Biochemist: The target is an acylphosphatase from Alphaproteobacteria, and the site spans a helix and the neighboring strands. The target sequence is: MSSADHGSVRVRISGRVQGVGFRAWTEREAQLRNLSGWVMNTPGGDVEALFAGPADRVEDMLAACGKGPRLASVKTVEVIGTGEESPEPFTIRAK

The starting minibinder, 63 residues long, is: QRRLRFDELFRQKRPFRLGGLLFLPFEFEKGSPVAVAAEDPEEAAEKLKRLGNDEAYDYYFNQ

Here is the predicted structure of the unmutated complex.
């Protein structure tokens, strides 16, 4: 088993991303990729998420977030941190 | 543990593709790497214009 290929990323996604099913979509997509972490709406109108797991799966998930679900319109993806651990199953956070 | 490849790509301020999307990283006022994501360069240019980031737009499209 390669121990070198796990990682995590914390991202902030801006655009028309709240009220469009973004969090539910994110949870499903992360679960399909066997990622841990979380996703939440921020008070400023963005979505913030943490994805942790195999590096290629984290990268695939980040790319998917650049598009989002059908009703979303993503403007930017910002990497606000790396290396944060998330040992639990992927969840939607209230805060 | 290895650094994630996209993290390095965001810091280089060069276009890259990931998962079929084009990412144009920029970082002009904050320490965090940030990019627009788009299906093609025309969409990316529109996103930079709407953000009002003339520096990033000029960097990629007005050389």
């Amino acid at each position: 088993m390669s121990s070198a290929d796990h990682g995590s990323v914390r991202v902030r996604i801006s655009g028309r991303v709240q009220g469009v099913g973004f969090r539910a979509w994110t949870e499903r997509e992360a679960q399909l990729r066997n990622l841990s972490g979380w996703v939440m709406n921020t008070p400023g109108g963005d979505v913030e998420a943490l994805f942790a797991g195999p590096a290629d799966r984290v990268e695939d998930m980040l790319a998917a977030c650049g598009k989002g679900p059908r009703l979303a319109s993503v403007k930017t993806v910002e990497v606000i941190g790396t290396g944060e651990e998330s040992p639990e199953p992927f969840t939607i956070r209230a805060k | 543990q290895r650094r994630l490849r996209f993290d390095e790509l965001f810091r280089q301020k060069r276009p890259f593709r990931l998962g079929g999307l084009l990412f144009l990283p920029f970082e002009f006022e904050k320490g965090s790497p940030v990019a627009v994501a788009a299906e093609d360069p025309e969409e990316a240019a529109e996103k930079l214009k709407r953000l009002g980031n003339d520096e990033a737009y000029d960097y990629y499209f007005n050389q």

Structural biologist: All the structures and outcomes here are computed predictions, plausible but not verified by measurement.

Biochemist: The first trial is F6L/A35V. Binder F6 rests against target V9, V58, E59, L62 and V79, while binder A35 pairs its backbone with target V77. Do we lose affinity?

Structural biologist: Yes, predicted affinity falls sharply, and no reliable pose emerges. Either replacement could be responsible. The starting design remains the template, the best so far, on which the next trial builds.

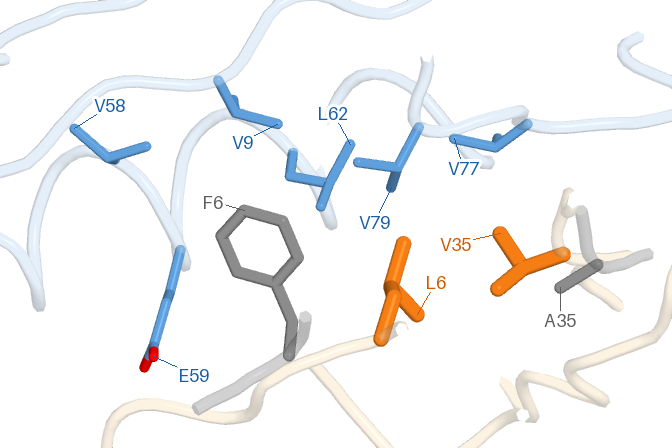
F6L/A35V is overlaid on the earlier pose near target V9, L62, V77 and V79, with old side chains gray, new ones orange and target residues blue. Dashes in these pictures mark polar contacts in a single prediction; some don't hold up in repeat predictions, and the text doesn't count them.

Biochemist: Binder S32 hydrogen-bonds to target E78. Is binding preserved with S32M?

Structural biologist: No, predicted binding is greatly reduced, and the binder's placement is uncertain. Methionine lacks serine's hydroxyl, so it probably forfeits that bond.

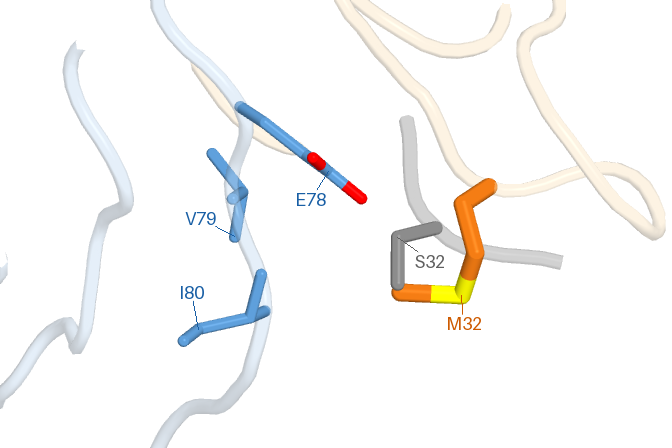
S32M is shown with target E78, V79 and I80.

Biochemist: V36, in the binder's third strand, only grazes target K75 and T76. Does V36L strengthen binding?

Structural biologist: No, modelled binding gets weaker, with no dependable pose. Such light contacts explain little, though valine generally suits strands better than leucine.

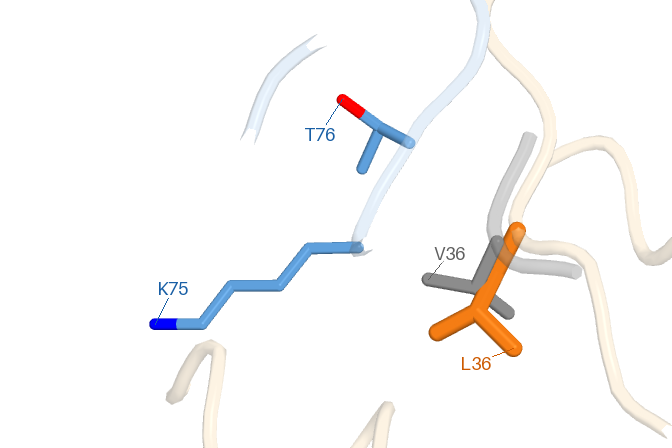
V36L is shown with target K75 and T76.

Biochemist: Binder L18 touches target E59 and A63, and binder P33 shares a backbone hydrogen bond with target V79. After L18I/P33W, does the binder attach better?

Structural biologist: No, it is predicted to attach far less well, and its position is unresolved. Altered branching or a bulkier loop might spoil the fit, but the effects cannot be separated.

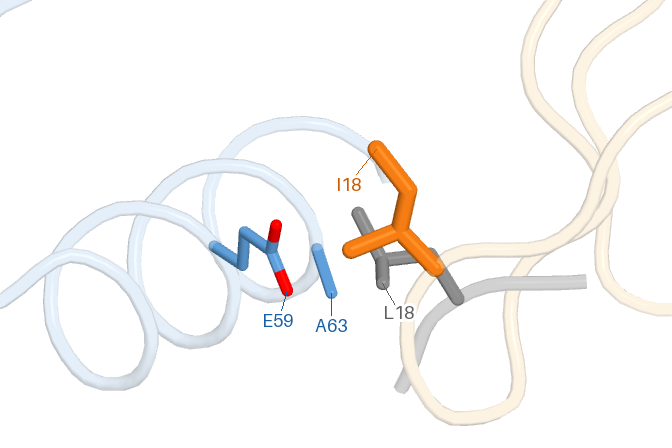
L18I is shown with target E59 and A63.

Biochemist: Binder F23 and A37 lie against the target helix, at A63 and G66 respectively. If we make F23L/A37E, do we lose affinity?

Structural biologist: Yes, computed affinity drops steeply, leaving no clear pose. Glutamate may crowd the helix, although losing the aromatic ring could also matter.

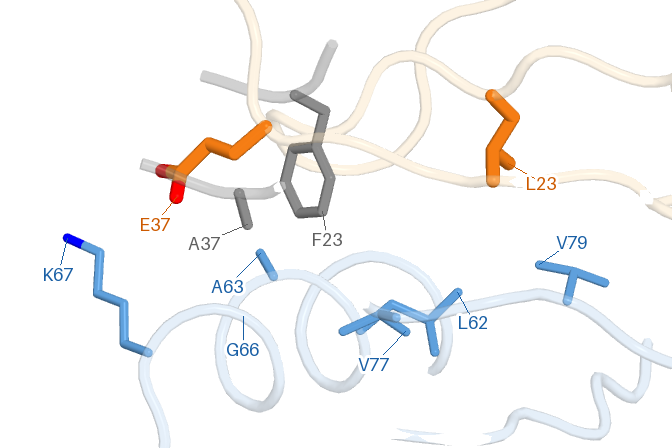
F23L/A37E is shown with target L62, A63, G66 and K67.

Biochemist: R50, in the binder's second helix, has no stable target contact. Is binding preserved with R50E?

Structural biologist: Preserved and improved, in the prediction. E50 forms a salt bridge with target K75, and binder F23 gains contact with target V77. Offering lysine an opposite charge probably explains the gain. This becomes the template.

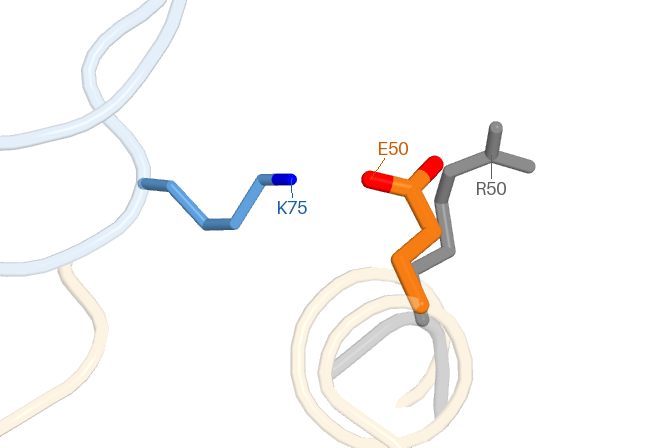
R50E is shown with target K75.

Biochemist: Binder loop residue E39 makes a salt bridge with target K67. Does E39W strengthen binding?

Structural biologist: No, predicted binding weakens. Tryptophan leans on K67, while binder L21 loses touch with that lysine. Packing apparently cannot make up for the charge pair.

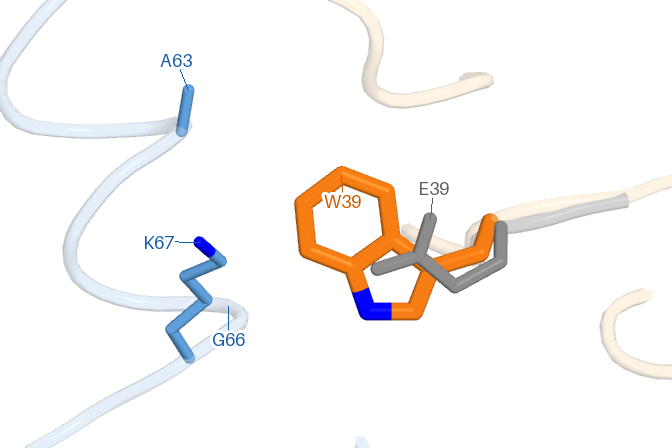
E39W is shown near target A63, G66 and K67, with the old binder overlaid on the new pose.

Biochemist: L51, in the binder's second helix, sits against target K75 and T76. Does the binder attach better after L51G?

Structural biologist: No, it is expected to attach less well. Glycine makes no lasting contact, so the cost probably comes from lost packing and perhaps a less stable helix.

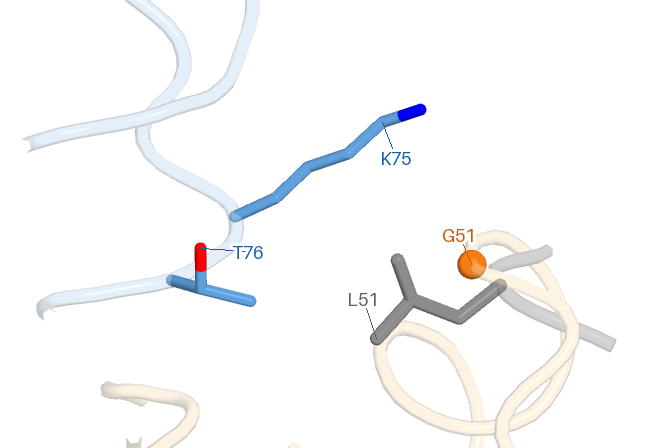
L51G is shown with target K75 and T76.

Biochemist: F23, in the binder's second strand, now touches target V77. Does F23V cost us affinity?

Structural biologist: Yes, predicted affinity falls greatly, with no trustworthy pose. Valine may be too short to fill the ring's space.

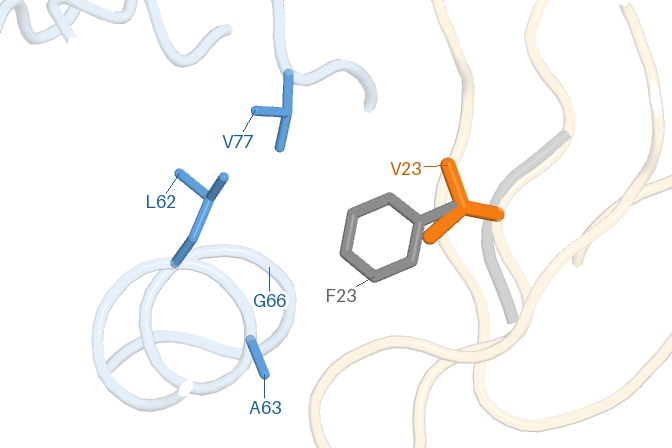
F23V is overlaid on the earlier pose near target L62, A63, G66 and V77.

Biochemist: D7, in the binder's first helix, has no consistent partner on the target. Is binding preserved with D7I?

Structural biologist: Yes, and modelled binding improves. I7 nestles against target V9 and V79, and V9 trades its contact with binder F6 for one with binder L4. These valines probably welcome a nonpolar neighbor. D7I joins the template.

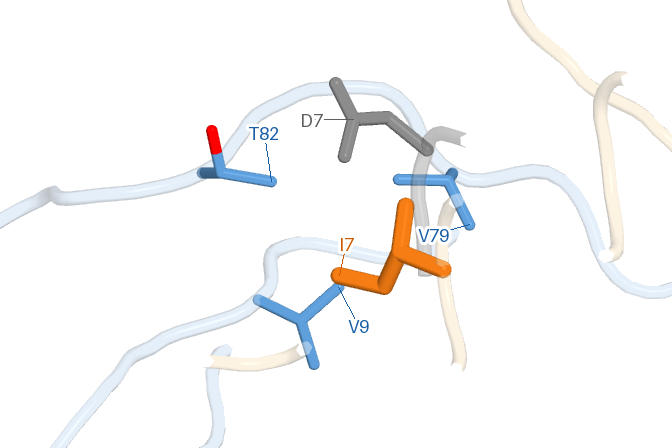
D7I is shown with target V9, V79 and T82.

Biochemist: In the same helix, binder F10 contacts target L62, V77 and V79. Does F10D strengthen binding?

Structural biologist: No, predicted binding is far weaker, and the pose is uncertain. Burying a charge in this hydrophobic patch is likely costly.

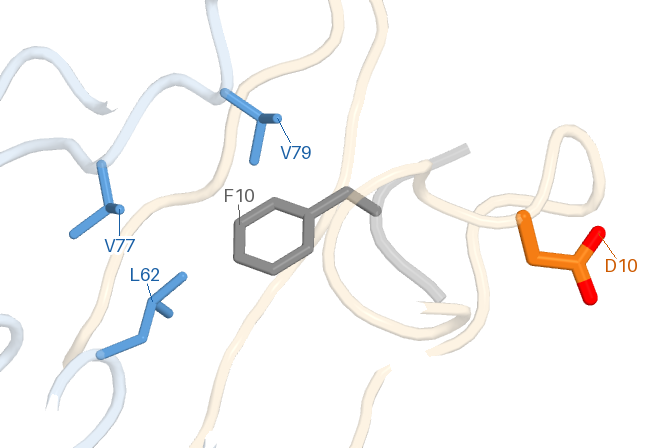
F10D is overlaid on the earlier pose near target L62, V77 and V79.

Biochemist: Binder L4 tucks against target G7, S8, V9, A55 and V58, while binder P33 bonds to the backbone of target V79. After L4S/P33H, is attachment better?

Structural biologist: No, computed attachment is much poorer. H33 keeps the backbone bond, but S4 merely brushes target T82. Binder F6, I7 and F10 also lose target V58, V9 and L62, respectively. Losing leucine's anchorage is a plausible cause, though neither replacement is tried alone.

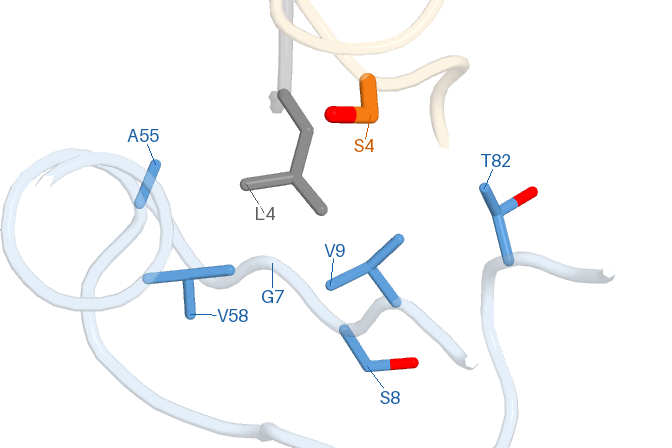
L4S is shown with target V9, A55, V58 and T82.

Biochemist: Binder F6 now lies against target V58, E59 and L62. If we make F6K, do we lose affinity?

Structural biologist: No, predicted affinity is about the same. K6 touches target E59, and both it and binder R5 make backbone hydrogen bonds to that residue. Binder I7 swaps target V9 for L62, and binder L18 loses E59. Gains and losses may cancel out. The template keeps F6.

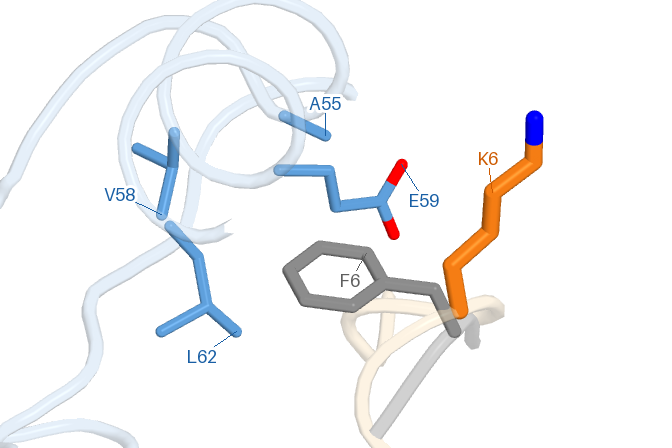
F6K is shown with target A55, V58, E59 and L62.

Biochemist: A35, in the binder's third strand, pairs with the backbone of target V77. Is binding preserved with A35L?

Structural biologist: No, predicted binding is severely reduced, without a settled pose. A larger side chain may hold the strands apart, which would also fit the F6L/A35V result.

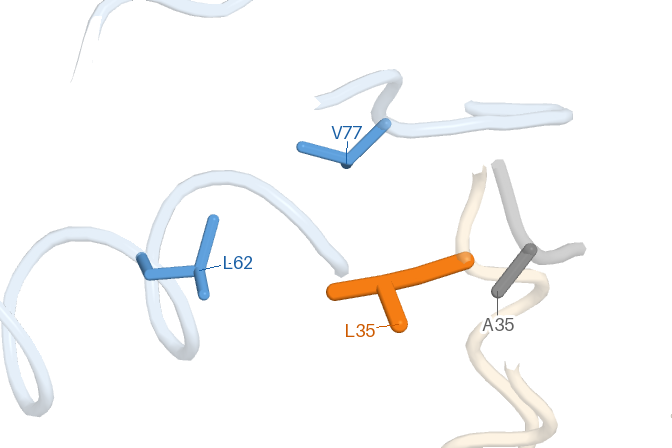
A35L is shown with target L62 and V77.

Biochemist: Binder F10 covers target L62, V77 and V79, and binder L21 meets target G66 and K67. Does F10L/L21V strengthen binding?

Structural biologist: Yes, it strengthens modelled binding. L10 keeps only V79, and V21 only G66. Binder R2 and R5 gain backbone hydrogen bonds with target H6 and E59, respectively. Binder L4 exchanges target G7 and S8 for E59, and binder F6 loses target V58. Smaller side chains may let the binder resettle, but neither earns separate credit. Both enter the template.

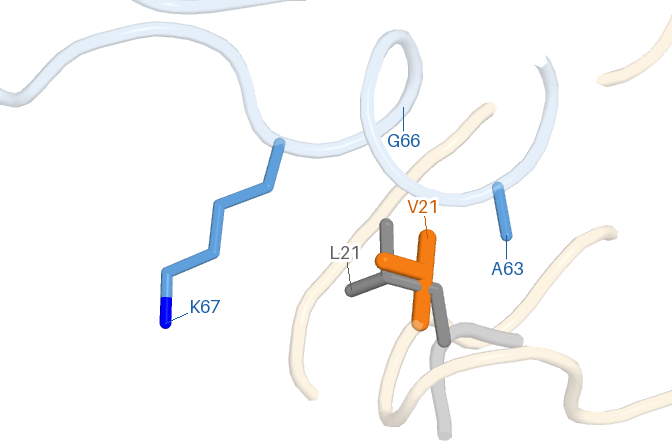
L21V is shown with target A63, G66 and K67.

Biochemist: Binder loop residue F28 makes no persistent target contact. Does the binder attach better after F28S?

Structural biologist: Yes, it is predicted to attach better. Serine has no stable contact either, so the interface does not explain the gain. F28S joins the template.

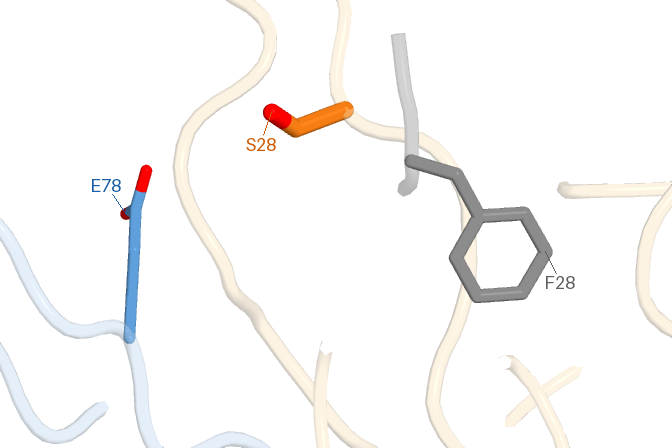
F28S is shown near target E78, with the old binder overlaid on the new pose.

Biochemist: Which design is best overall?

Structural biologist: The one carrying D7I/F10L/L21V/F28S/R50E, which is predicted to bind far better than the start, with a confidently modelled interface. Its sequence is: QRRLRFIELLRQKRPFRLGGVLFLPFESEKGSPVAVAAEDPEEAAEKLKELGNDEAYDYYFNQ

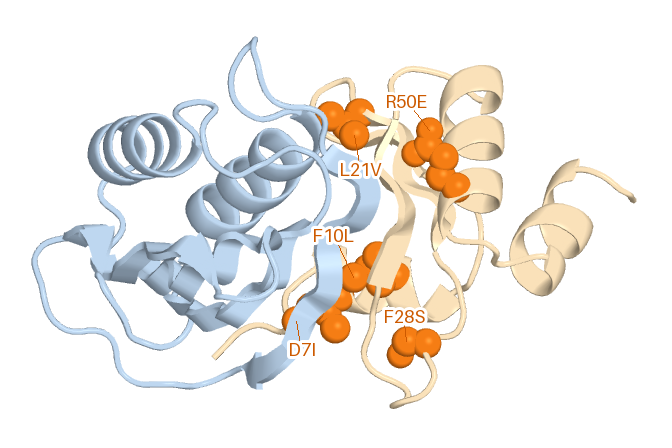
The final complex is shown with the target pale blue, the binder pale orange and side chains differing from the start as orange spheres.

Biochemist: What does this target want from a binder?

Structural biologist: The predictions favor backbone pairing of binder positions 33, 35 and 37 with target V79, V77 and K75. They favor alanine at 35, valine at 36 and, less certainly, a small residue at 37.

Around that strand, they favor nonpolar side chains: binder L4, I7 and F23 against the target's helix and sheet, and binder L51 against target K75 and T76. Binder position 6 tolerates lysine, and positions 10 and 21 accept smaller nonpolar residues together. The preferred polar pairs are binder S32 with target E78, and binder E39 and E50 with target K67 and K75.

They disfavor bulk at binder position 35, aspartate at 10, shrinking 23 or 51, and giving up the polar partners at 32 and 39.